The target was the UTRA domain-containing protein of Aureibacillus halotolerans.

Target sequence: MAGSHQLCNASVADAIELQEKDSVVVLHRLRTGNREPVVFSVNYFPLELIKDPHLFDAFTGSLLGFIERHLQTSIVFADTEITVPNAQDPFLSRLFASPSLPIMLLQQVHDNAFNTPLFYSLDYVRNDIFTFHLRRSRG

Starting minibinder sequence: MKVRMKFNDDGTLTVTLTVPDGDKERTATKTLDLKDEKYKDVDFVVVEFDIRIGGRLRPIVLVLPLQ

All structures and binding effects described here were predicted by computation, and none was measured in the laboratory.

Trial 1 changed F to L at position 7, R to F at position 58 and I to F at position 60. With these mutations, the binder was predicted to bind worse than the starting design, which remained the running best. Binder F7, on the first strand, had shared a backbone hydrogen bond with target V76, whereas the other two residues, on the fifth strand, had no stable contact. The variant could not be placed reliably, so the cause remained unclear.

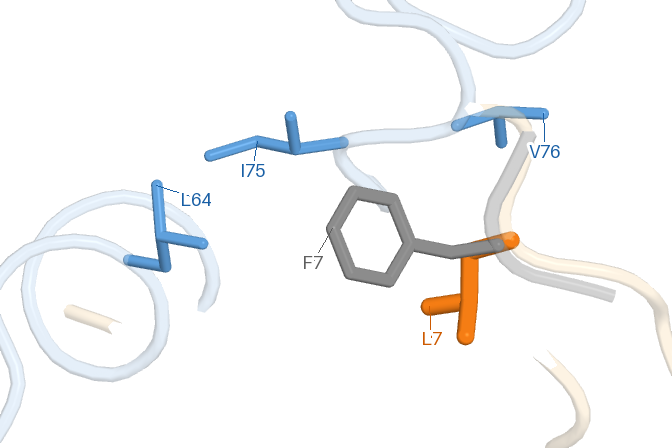
F to L at position 7, with the old side chain in gray, the new one in orange and target L64, I75 and V76 in blue. Dashes in these pictures mark polar contacts in a single prediction; the description keeps to bonds found in a majority of the models.

Trial 2 introduced V to R at position 3 and I to K at position 60. The model indicated greatly impaired binding, and neither was kept. Binder V3 had paired its backbone with target T80. No dependable binding geometry emerged, although placing positive charges at two hydrophobic strand positions may have disturbed the fold or the interface.

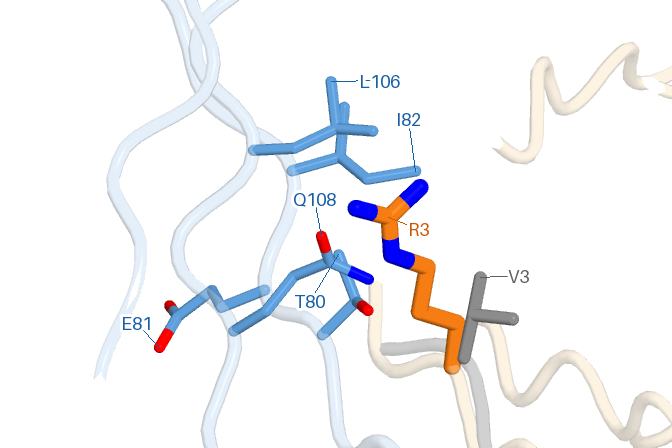
V to R at position 3, overlaid on the earlier design's pose, with target T80, E81, I82, L106 and Q108.

Trial 3 combined V to I at position 42 with R to S at position 58. In silico, affinity improved, and this variant became the running best. Neither position, the first in a loop and the second on the fifth strand, held a steady contact before or after. The benefit was probably indirect: the backbone of binder L66 gained a hydrogen bond to target R31, while binder Q67 gained packing and a backbone hydrogen bond with target L63.

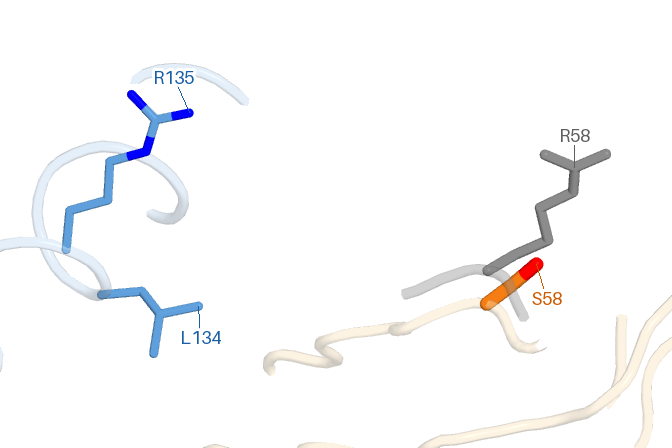
R to S at position 58, with target L134 and R135.

Trial 4 assessed F to P at position 7, D to N at position 43 and P to A at position 65. The variant was predicted to bind far less strongly than the running best and was discarded. Binder F7 had packed against target L64 and V76, binder D43 had formed a salt bridge from its loop to target R31, and binder P65 had rested on target L106. The new pose was uncertain, and any of the mutations could have been responsible. Proline lacks the amide hydrogen used in strand pairing, asparagine lacks the charge for a salt bridge, and alanine offers less packing surface.

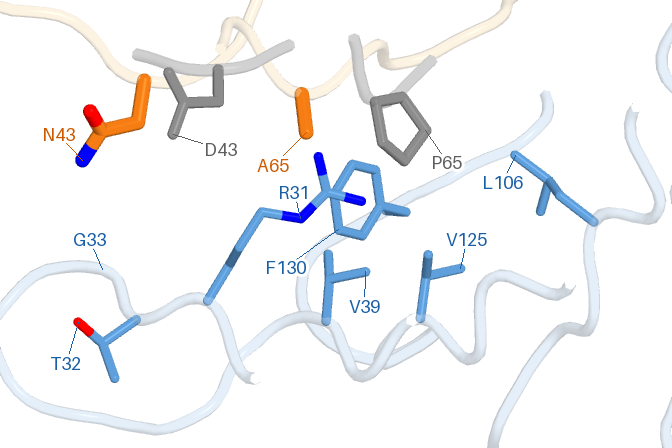
P to A at position 65 and D to N at position 43, with target residues including R31, V39, L106 and F130.

Trial 5 changed M to F at position 5, D to N at position 43 and V to A at position 63. Once these were made, the binder was expected to bind far worse, and none was retained. Binder F5 preserved methionine's backbone bond and packing with target A78, and binder A63 even gained a backbone bond with target T131. However, binder N43 no longer engaged target R31, and binder Q67 lost its hold on target R29 and L63. These losses plausibly outweighed the gains.

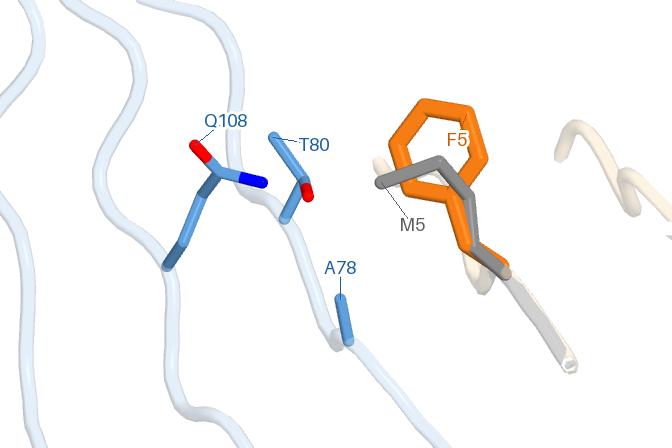
M to F at position 5, with target A78, T80 and Q108.

Trial 6 paired K to H at position 38 with L to Y at position 64. The model returned severely impaired binding, leaving the running best unchanged. Loop position 38 had no stable contact in either form. Binder Y64 gained packing against target T80 and L106, but binder Q67 lost its contacts with target L63. Accommodating the larger ring may have displaced the binder's nearby C-terminus.

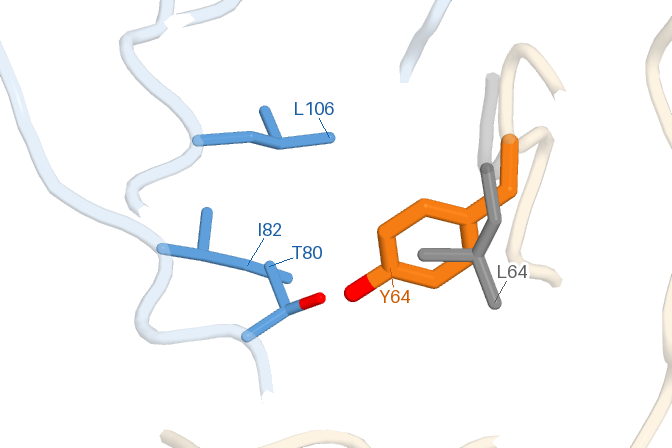
L to Y at position 64, with target T80, I82 and L106.

Trial 7 made a single mutation, M to H at position 5. Computed affinity declined sharply relative to the running best, and the variant was set aside. Histidine kept the backbone bond and packing with target A78. Farther away, binder F7 lost its packing on target L64, and binder Q67 lost hydrogen bonds to target R29 and L63. In this sequence context, exchanging a flexible nonpolar side chain for a polar ring apparently unsettled other parts of the interface.

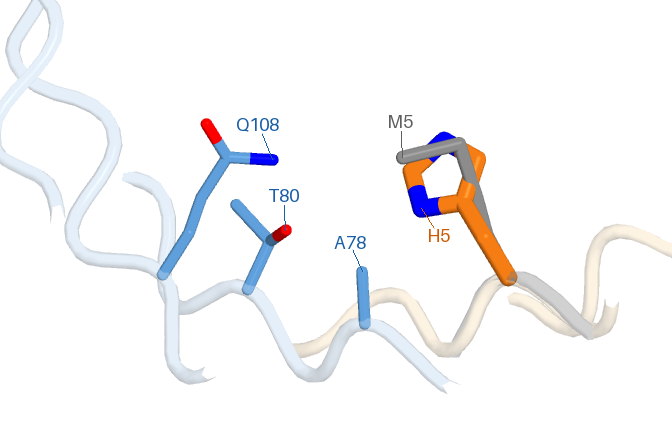
M to H at position 5, with target A78, T80 and Q108.

Trial 8 assessed M to I at position 5 with K to Y at position 30. Predicted binding was far weaker than that of the running best, and both were dropped. Binder M5 had lain against target A78, while binder K30, on the third strand, had no regular partner on the target. Without a trustworthy pose, the contacts could not explain the loss.

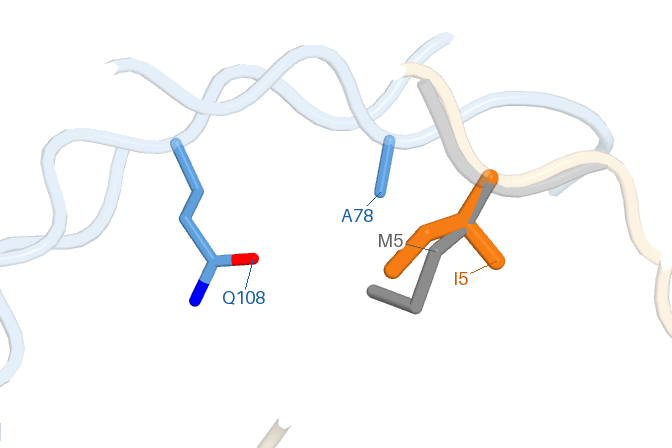
M to I at position 5, with target A78 and Q108.

Trial 9 changed R to Q at position 4 and F to Q at position 44. With both in place, the binder was predicted to bind much worse, so neither was adopted. Binder R4 had packed against target F77 and formed a salt bridge with target D79, which neutral glutamine could not reproduce. Binder F44, on the fourth strand, had no steady target contact at this stage but may have supported the fold. The variant's placement was too uncertain to separate these explanations.

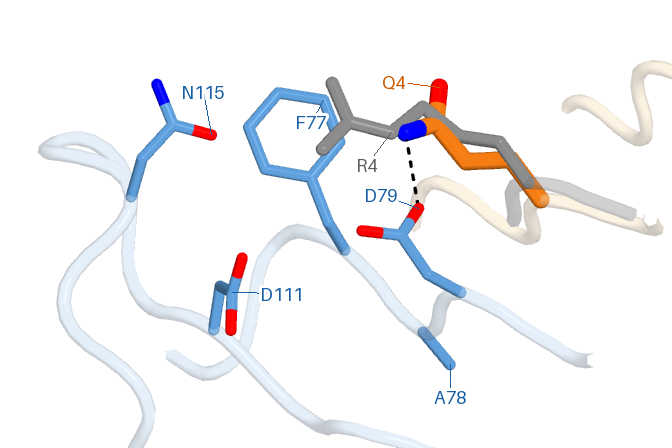
R to Q at position 4, with target F77, A78, D79, D111 and N115.

Trial 10 introduced K to R at position 6 and Q to N at position 67. The model pointed to impaired binding, and the running best stood. Binder K6 had packed against target V76 and F77, whereas arginine retained only F77. The terminal binder Q67 had contacted target L63, L64, Q108, H110 and D123; asparagine gave these up for S62 and R31, keeping the backbone bond to R29. Shorter by one methylene group, it may have been unable to reach the same partners.

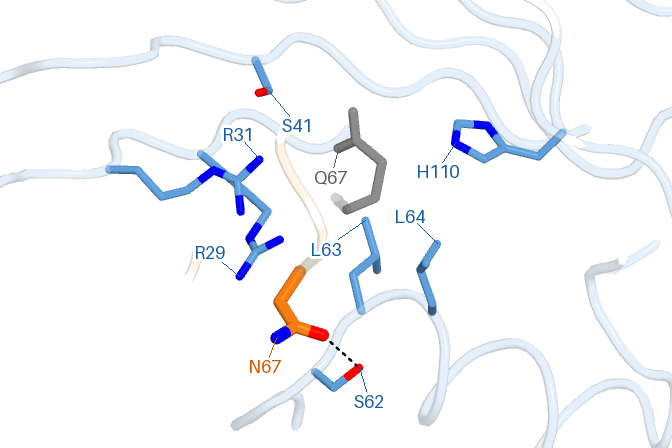
Q to N at position 67, with target residues including R29, R31, S62, L63 and H110.

Trial 11 changed only D to E at position 33. In silico, affinity rose above that of the running best, and the mutation was carried forward. Neither acidic side chain made a lasting target contact from this loop. Elsewhere, binder Y39 gained packing against target V38, I129 and F130, while binder P65 lost contact with target L106. The longer side chain may have adjusted the loop so that the tyrosine met this hydrophobic patch.

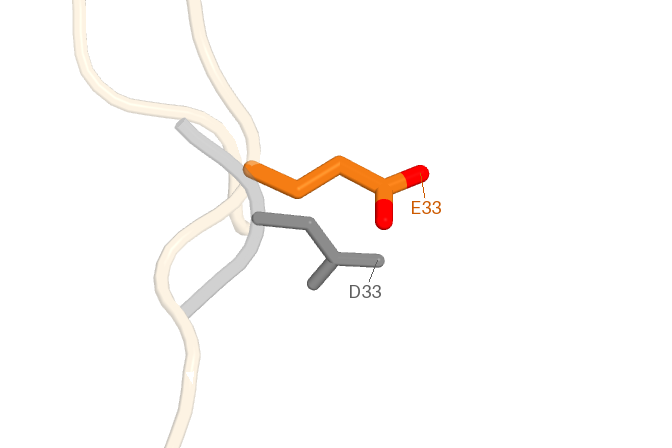
D to E at position 33, with no target residue close enough to be drawn.

Trial 12 assessed K to Q at position 2 and P to L at position 65. The variant was modelled as binding far less strongly than the running best and was rejected. Position 2 only grazed target T80 and E81 in either form. Binder L65 kept proline's contact with target V39 but exchanged target F130 for D123, and binder Y39 lost its hydrophobic patch. A larger nonpolar side chain beside an aspartate may have been a poor fit.

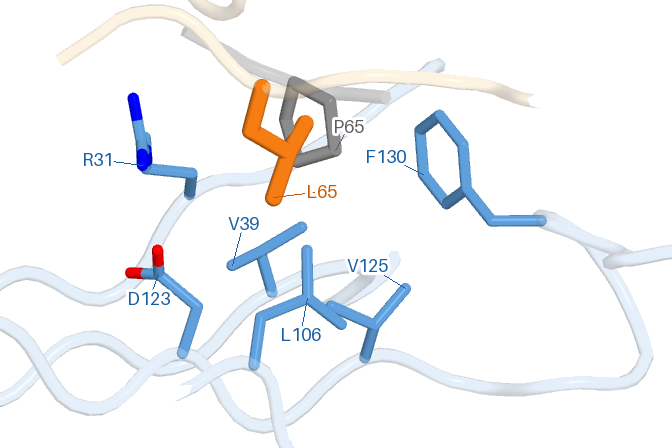
P to L at position 65, with target residues including V39, D123 and F130.

Trial 13 changed D to G at position 41 and P to K at position 65. With these mutations, the binder was expected to bind far worse, and neither was kept. Binder D41 had only brushed target R31, whereas binder P65 had packed against target V39 and F130. No reliable pose was obtained. Lysine's charge may have suited those nonpolar neighbours poorly, or glycine may have loosened the loop.

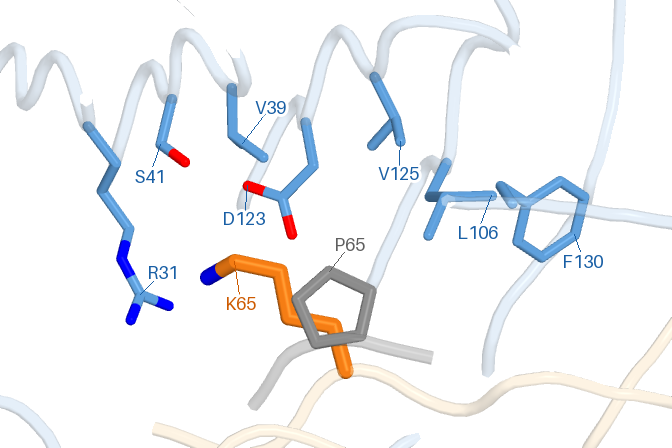
P to K at position 65, with target residues including V39, D123, V125 and F130.

Trial 14 combined M to H at position 5 with K to E at position 6. The model indicated improved binding, and both entered the running best. Binder H5 maintained the contacts with target A78, while binder E6 kept target F77 but not V76. The whole binder shifted: its Y39 left the hydrophobic patch, its V3 packed against target I82, and its K40 engaged target S62 and L64. Since histidine alone had been unfavorable in trial 7, its effect appeared to depend on context, which now included both E6 and E33 in the binder.

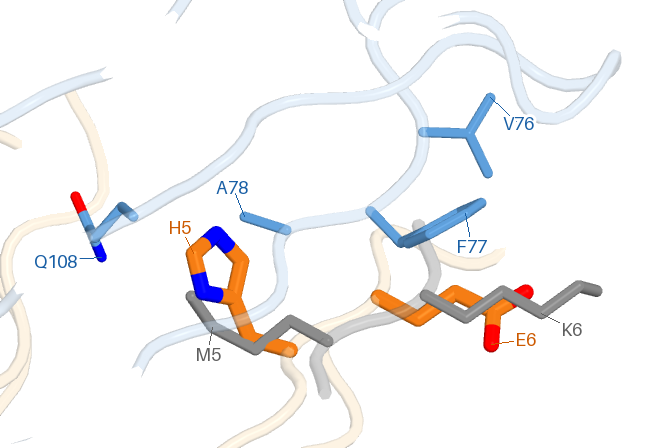
M to H at position 5 and K to E at position 6, with target V76, F77, A78 and Q108.

Trial 15 introduced D to N at position 36, E to K at position 37 and Y to F at position 39. Computed affinity improved over the running best, and all three were retained. None of these loop positions touched the target consistently before or after, although binder F7 gained packing against target I75. The more positive loop may have been better suited to the surface near target E68, but the contacts offered no direct explanation.

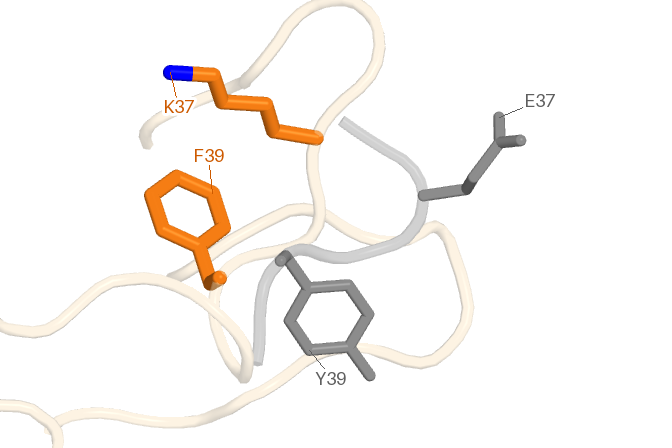
Y to F at position 39 and E to K at position 37, with no target residue close enough to be drawn.

Trial 16 assessed K to R at position 2 and P to S at position 65. The variant was predicted to bind far less strongly than the running best and was not kept. Position 2 remained marginal to the interface. Binder P65 had packed against target V39, D123 and V125, with a backbone hydrogen bond to target Q108, whereas serine made only a hydrogen bond to D123. Binder V3, F7 and V63 also lost packing, suggesting that the polar bond and new contacts elsewhere were inadequate compensation.

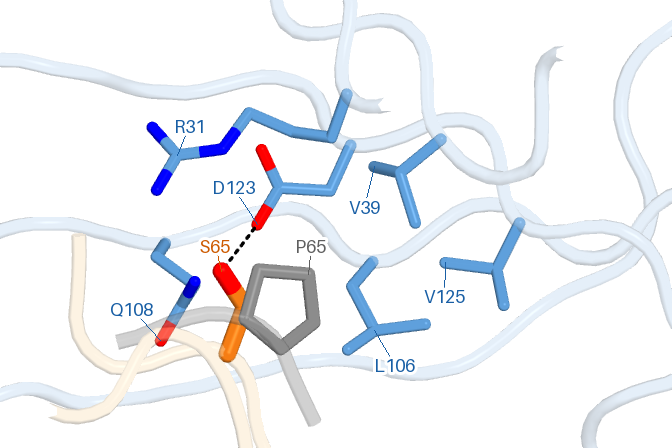
P to S at position 65, with target residues including V39, Q108, D123 and V125.

The best design overall came from trial 15 and was predicted to bind far better than the starting design, with a confidently modelled interface. It carried the mutations of trials 3, 11, 14 and 15, giving H5, E6, E33, N36, K37, F39, I42 and S58.

Final sequence: MKVRHEFNDDGTLTVTLTVPDGDKERTATKTLELKNKKFKDIDFVVVEFDIRIGGRLSPIVLVLPLQ

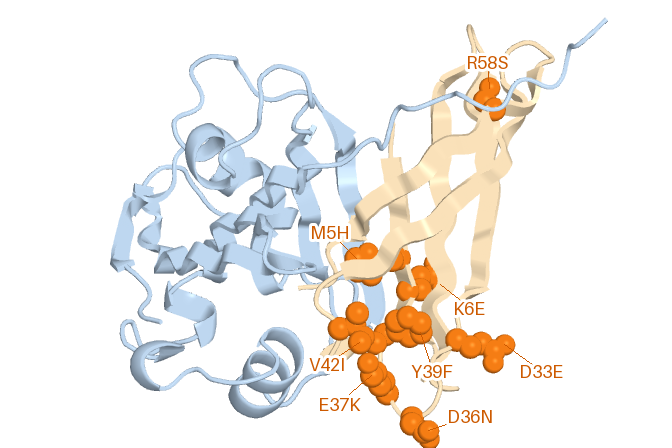
The whole final complex, with the target in pale blue, the binder in pale orange and side chains that differ from the start as orange spheres.

Taken together, the predictions favored a binder whose positions 1, 3, 5 and 7 paired through the backbone with target I82, T80, A78 and V76. Along this strand, the favored side chains were nonpolar M1 and V3 against target I82, a positive R4 beside target D79, and an aromatic F7 against target L64, I75 and V76. Position 5 suited methionine, or histidine in a binder that also carried E6 and E33.

Elsewhere, the predictions favored a positive K40 near target E68, an acidic D43 near target R31, and nonpolar F44, P59, I60 and V63 against target V38, L134, F132 and V125, respectively. They also favored a compact proline at position 65, against target V39 and V125, and glutamine at position 67, beside target L63 and L64. Replacing binder P65 or F7, putting a charge at position 3, neutralizing R4 or D43, and enlarging L64 emerged as changes to avoid, although each was tested only alongside other mutations. Most predicted gains came from positions outside the direct interface, which appeared to alter how the contacting residues met the target.